An arginine, set in a loop with two more close behind it, is a landmark of the binding site on 2-amino-4-hydroxy-6-hydroxymethyldihydropteridine pyrophosphokinase from Gammaproteobacteria. A 75-residue minibinder meets this target through its own second and third helices. All structures and binding effects here are predictions, and no binder was made or tested.

Target: MTRAFIGLGSNQGDSHELLDRALAELAELPRSVLVRCSPRYWTAPVGDADQPEFLNAVAELDTALEPLELLGRMQRIENDLGRARDPDRRWGPRTIDLDLLLFGHAVIRHADLVVPHPRMARRAFVLKPLADLVPRLEVPGLARVVELLDALDAGGVRCAQPDASEKGA

Starting binder: SERERSEREMREAAEEYEGRFEELRERGGVSNEEIQALRWEYKRELRRIYAEMPSEEGDRIWDAAENFLHSWRPR

Folding the sequences together gives this model.
Amino acid sequence: MTRAFIGLGSNQGDSHELLDRALAELAELPRSVLVRCSPRYWTAPVGDADQPEFLNAVAELDTALEPLELLGRMQRIENDLGRARDPDRRWGPRTIDLDLLLFGHAVIRHADLVVPHPRMARRAFVLKPLADLVPRLEVPGLARVVELLDALDAGGVRCAQPDASEKGA
Amino acid sequence: SERERSEREMREAAEEYEGRFEELRERGGVSNEEIQALRWEYKRELRRIYAEMPSEEGDRIWDAAENFLHSWRPR
């Protein structure tokens, strides 16, 4: 089993529901165990305030899948959750982004996959939830998660607290 | 420089893929599968180019591409 970290993001449709469904699909992956998920965070879209805020989280997965097979299954989850779910409606704005951030200690530079994710060290909306799970984890070729986070301006990343719409709402 | 070349390649990819998205919109009757396949192709191309020579300008180009993808609609 290898520890993998997967970034989740959604800014269209019911973002909490989409994250919930993505986590359920990740938990059903073969030869894998969804260990936990970070708190969720709202973040503003970069440079354009005309879009909804993103809801971001990080999932920790223990997996015996190979990295490219895991990536392919993540892409399938994105495709399935991006479909219109109301037969009386055209395609609606439902998107979920899943990004493979880390795969154990691996450094992967493949045409279809780069790990560690090449932008994770520049994204507070990735590093903040990742630090909630593994603050002292060394990102291969870089630094500890908290050190990477401290180097960024995390303004605009705010906790979305799960009691807002996840249960009893 | 290699950085400038990488950044130019990212801008060229953005122009190409935005044009392909516009072609889908003009055509009409676009399936979800077609949209998602093009989104994946574009994101994969940006990741490949960016990883060769990461830069702050590359970050801006990538962020603009993500904004485009999240705002684009078939109509």

## Mutant 1

What do N32Y and Y50Q, in the binder's second helix, do?

Result: They are predicted to impair binding. Tyr32 reaches beyond the target's Arg83 to Asn79, Gly82 and Pro93. However, Gln50 gives up tyrosine's contact with target Arg119 and hydrogen bond to Arg122, and only grazes Pro118. That loss may outweigh the gain. The starting design stays.

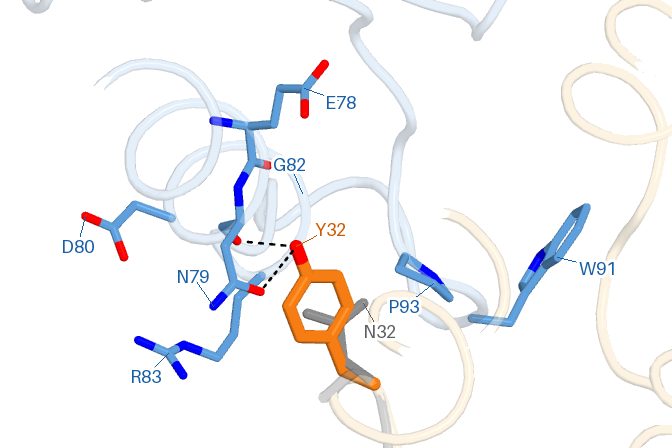
N32Y near target Asn79, Gly82, Arg83 and Pro93, with the old side chain gray, the new one orange and target residues blue. Dashes in these pictures mark polar contacts in a single prediction; the description keeps to bonds found in a majority of the models.

## Mutant 2

How do N32H and R47K, in the same helix, fare?

Result: The pair is predicted to improve binding greatly. His32 keeps the contact with target Arg83, adds Gly82, and hydrogen-bonds to Asn79's side chain and backbone. Lys47 leaves target Val114 for His117, Pro118 and a salt bridge with Asp99. Either could explain the gain. Both carry forward into the best design so far, on which the following mutants build.

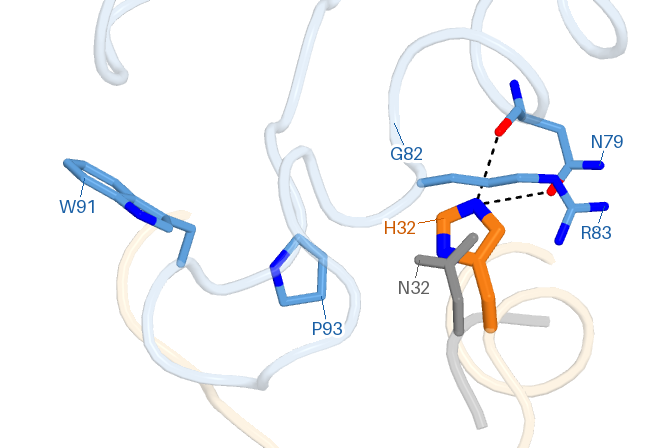
N32H beside target Asn79, Gly82 and Arg83.

## Mutant 3

What follows from H32G with W40R?

Result: Binding is predicted to be strongly impaired. Without a side chain, Gly32 loses the hydrogen bonds to target Asn79. Arg40 still touches the target's Gln75 and gains a salt bridge to Glu78, but lacks tryptophan's broad face. Neither edit is kept.

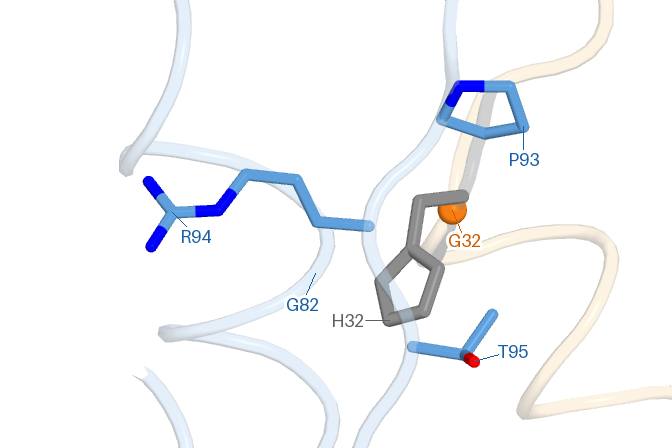
H32G near target Gly82, Pro93 and Arg94, with the old binder laid onto the new pose.

## Mutant 4

What about Y50E with E56G in the third helix?

Result: These edits are predicted to impair binding severely. Tyr50 lay against target Pro118 and Arg119, while Glu56 only brushed Arg122. The mutant cannot be placed reliably, so its contacts are unknown. Losing the ring may matter, and glycine can destabilize a helix.

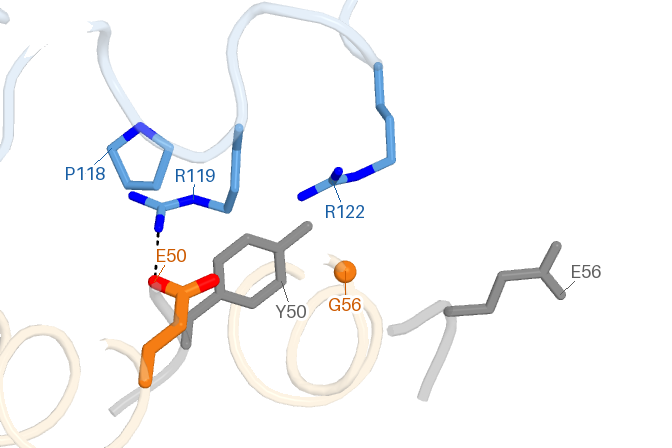
Y50E and E56G near target Pro118, Arg119 and Arg122.

## Mutant 5

How does the binder take H32I and E33D?

Result: Predicted binding is much impaired. The shorter Asp33 preserves the salt bridge to target Arg83. Ile32 also touches Arg83, but its nonpolar side chain cannot hydrogen-bond to Asn79, which seems the likelier cost.

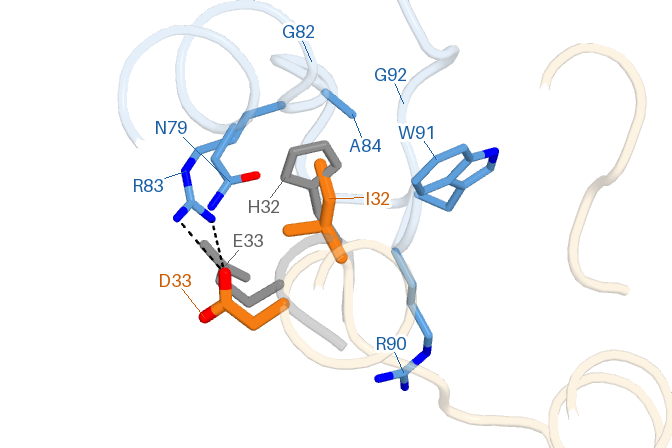
H32I and E33D near target Asn79, Gly82 and Arg83.

## Mutant 6

What happens with D59L in the third helix and R73M in the tail?

Result: A large impairment of binding is predicted. Asp59 formed salt bridges with target Arg119 and Arg122, whereas Arg73 merely skimmed Gln12 and Gly92. The new pose is uncertain, but leucine offers those arginines no countercharge.

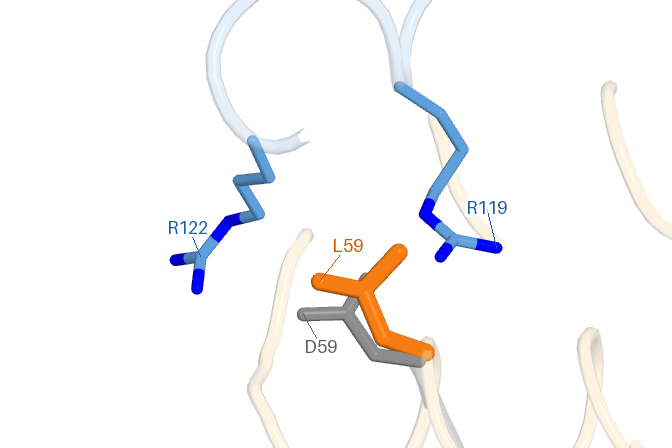
D59L near target Arg119 and Arg122, with the mutant laid onto the earlier design's pose.

## Mutant 7

What does H32G do alongside E52L?

Result: The combination is predicted to impair binding sharply. Gly32 forfeits the hydrogen bonds to target Asn79. Glu52 hardly reached the target's Arg109, and Leu52 has no lasting contact. With so little changing there, and mutant 3 sharing the glycine, suspicion falls on losing His32.

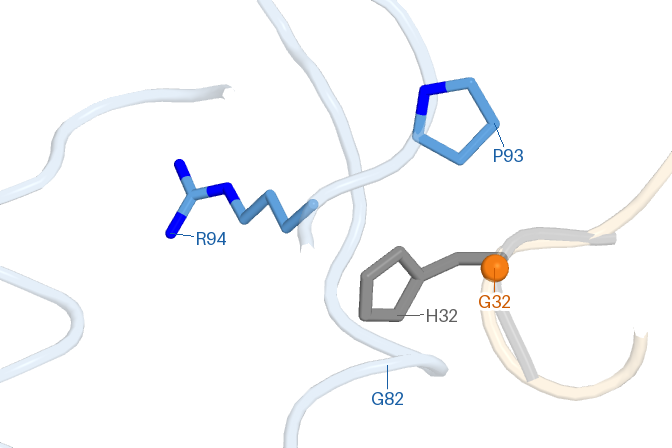
H32G near target Gly82, Pro93 and Arg94, with the old binder laid onto the new pose.

## Mutant 8

What comes of R39H and A51H in the second helix?

Result: They are predicted to impair binding greatly. His39 hydrogen-bonds to target Arg94, where arginine only grazed Thr95. His51, like alanine, meets target Val114 and bonds to Arg109, though the backbone bond is gone. Binder Lys43 shifts from Asp97 to Asp99. These contacts do not readily explain so large a drop.

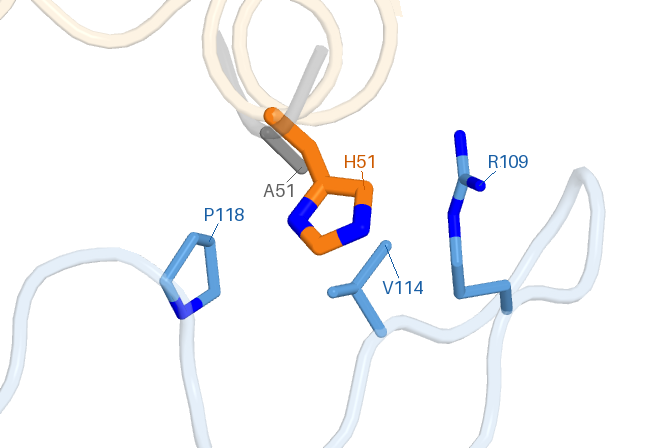
A51H beside target Arg109, Val114 and Pro118.

## Mutant 9

How do E33K and A51S compare?

Result: Binding is predicted to be heavily impaired. Lys33 reverses the charge that paired with target Arg83, losing the salt bridge. Ser51 loses alanine's backbone hydrogen bond to target Arg109 and only skims Val114. Both losses could contribute.

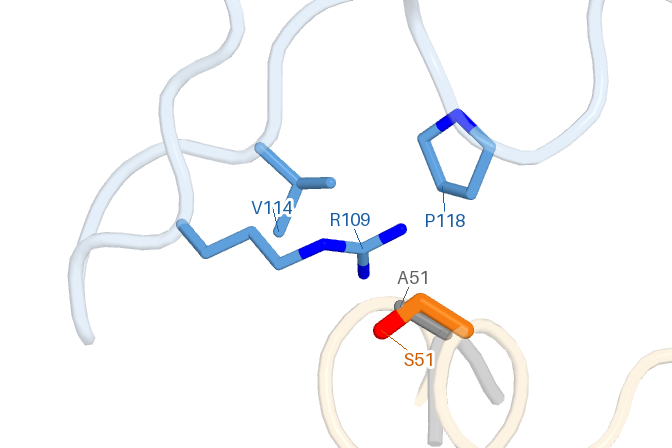
A51S beside target Arg109, Val114 and Pro118.

## Mutant 10

What is the effect of K47L with D63R?

Result: The prediction is greatly impaired binding. Leu47 rests against target Val114 and Pro118 but cannot pair with Asp99. In the third helix, Arg63 gains hydrogen bonds to target Thr43 and Ala44 while surrendering the salt bridge to Arg119. The new contacts apparently cannot offset the lost charge pairs.

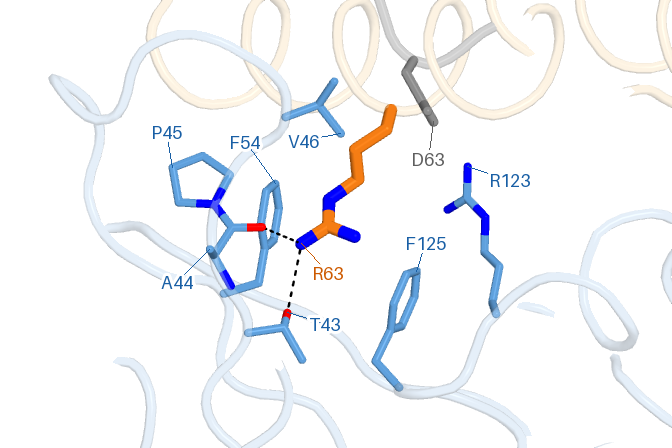
D63R among target Thr43, Ala44, Val46, Phe54 and Phe125.

## Mutant 11

Where do E33Q and R44T lead?

Result: Together they are predicted to impair binding severely. Glu33 paired with target Arg83, and Arg44 lay along Ala111 while pairing with Asp112. No dependable pose emerges, but neither neutral replacement can form a salt bridge.

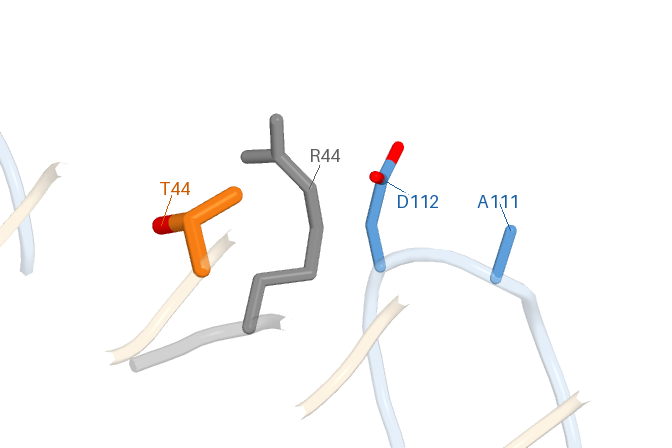
R44T near target Ala111 and Asp112.

## Mutant 12

What do K43N and E56Y bring?

Result: They are predicted to impair binding greatly. Short, neutral Asn43 loses lysine's salt bridge to Asp97 on a target strand, and binder Lys47 lets go of Asp99. Tyr56, like glutamate, scarcely reaches target Arg122, so position 43 is the likelier cause.

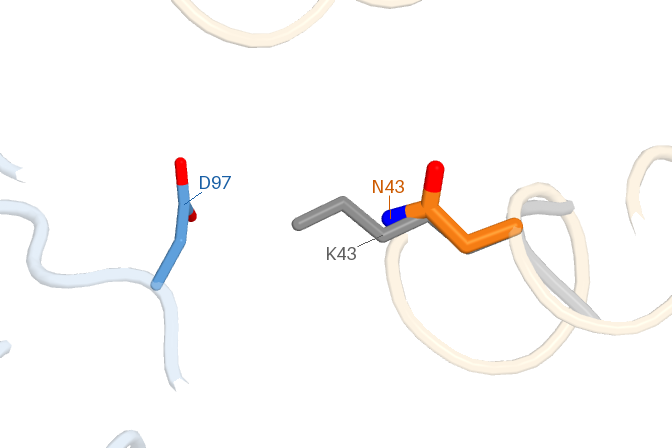
K43N near target Asp97.

## Mutant 13

How do D63L and N67Y in the third helix fare?

Result: Strongly impaired binding is predicted. Leu63 still touches target Val46 but loses the salt bridge to Arg119. Tyr67 spreads over target Pro45, Val46, Gln51 and Phe54, without asparagine's hydrogen bonds to Val46 and Gln51. Added bulk seems a poor exchange for these polar pairings.

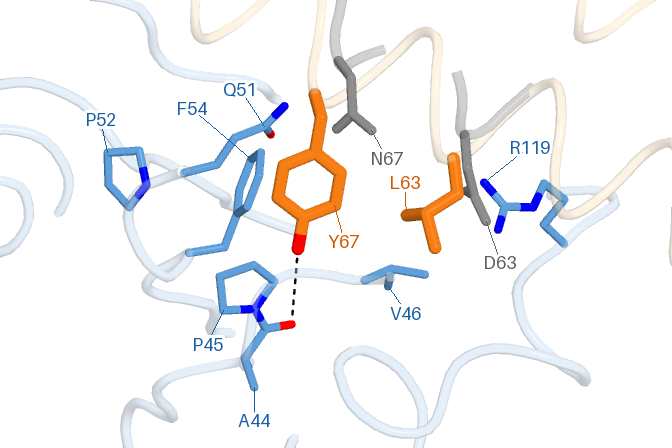
N67Y and D63L near target Pro45, Val46, Gln51, Phe54 and Arg119.

## Mutant 14

What happens when Q36R joins W40R?

Result: These edits are predicted to impair binding sharply. Arg36, like glutamine, only brushes target Glu78 and Asn79. Arg40 trades tryptophan's hydrogen bond to Glu78 for one to Asn79, while binder His32 loses its bonds to Asn79. The arginine may be disturbing its neighbor's hold.

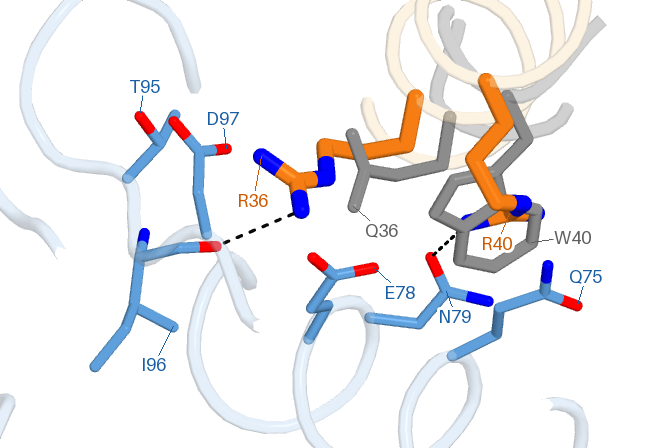
W40R and Q36R near target Gln75, Glu78 and Asn79.

## Mutant 15

What about two serines, R44S and D59S?

Result: Predicted binding is badly impaired. Arg44 paired with target Asp112, and Asp59 with Arg119 and Arg122. The mutant's placement is unreliable, but small, uncharged serines could replace none of these salt bridges.

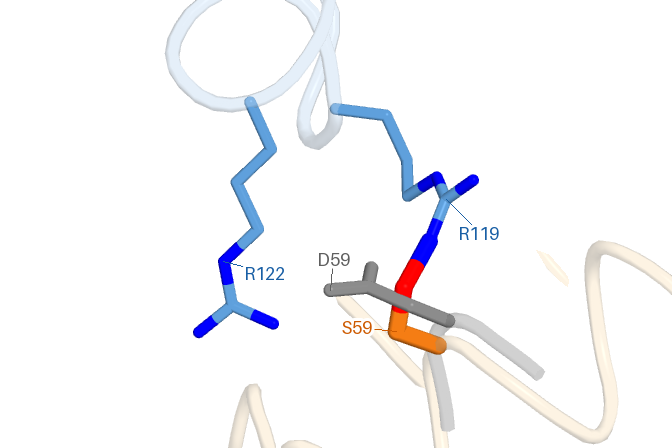
D59S near target Arg119 and Arg122.

## Mutant 16

What do two tyrosines, W40Y and R44Y, do?

Result: They are predicted to impair binding greatly, and the pose is unresolved. Trp40 covered target Gln75 and Asn79 and hydrogen-bonded to Glu78, a fit tyrosine may not reproduce. Position 44 also loses its charge opposite target Asp112, as in mutants 11 and 15.

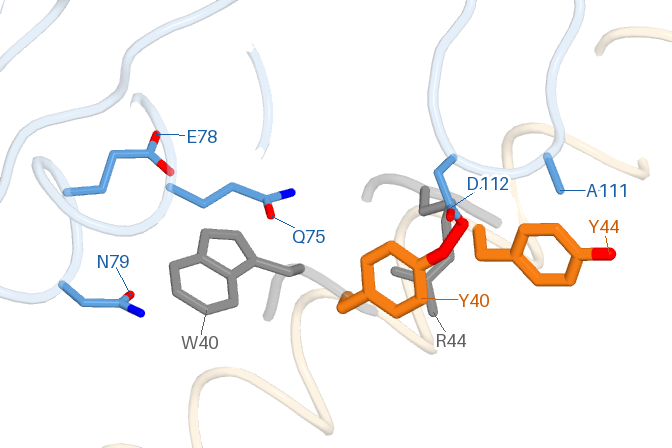
W40Y and R44Y near target Gln75, Glu78, Asn79, Ala111 and Asp112.

## Mutant 17

What follows from Q36M with W62D?

Result: The pair is predicted to improve binding. Met36 settles against target Glu78 and Asn79, which glutamine only brushed. In the third helix, Asp62 gives up tryptophan's contacts with target His117 and Pro118 but forms salt bridges with Arg119 and Arg123. Closer packing, better charge matching or both may be responsible. Both edits are kept.

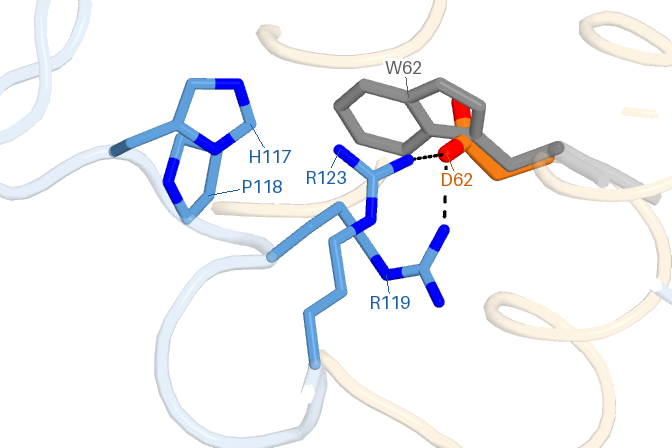
W62D beside target His117, Pro118, Arg119 and Arg123.

## What this target wants

Mutant 17 is the best design overall. It carries N32H, Q36M, R47K and W62D, and is predicted to bind far better than the start, with a confidently modelled interface.

Final binder: SERERSEREMREAAEEYEGRFEELRERGGVSHEEIMALRWEYKRELKRIYAEMPSEEGDRIDDAAENFLHSWRPR

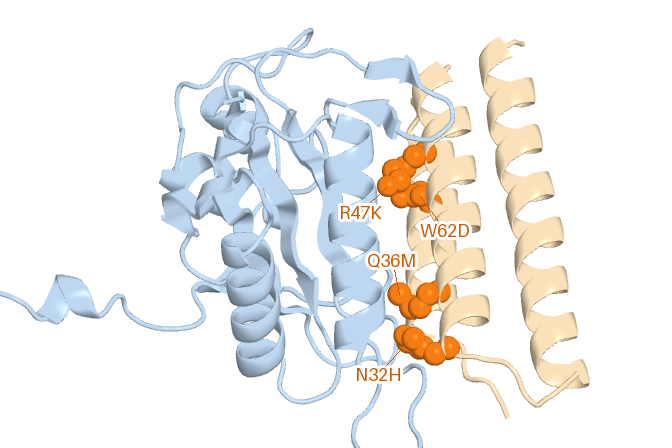
The final complex, with the target pale blue, the binder pale orange and side chains that differ from the start as orange spheres.

Because edits came in pairs, preferences at single positions are inferences. Against the target helix bearing Gln75, Glu78 and Asn79, the predictions favor a hydrogen-bonding histidine at binder position 32, methionine at 36 and tryptophan at 40. They also favor an acid at 33 for the nearby Arg83.

In the middle, they favor positive side chains: binder Arg39 and Lys43 for target Asp97, and Arg44 for Asp112. Binder Lys47 and Tyr50 lie against target Pro118, although the lysine's bridge to Asp99 is absent from the final model. Small Ala51 fits beside target Val114.

Facing the target's Arg119, Arg122 and Arg123, they favor aspartates at binder positions 59, 62 and 63, with Asn67 bonding to the backbone of target Val46. The predictions argue against neutralizing or reversing paired charges, removing the rings at 32, 40 or 50, and trading hydrogen bonds for bulk.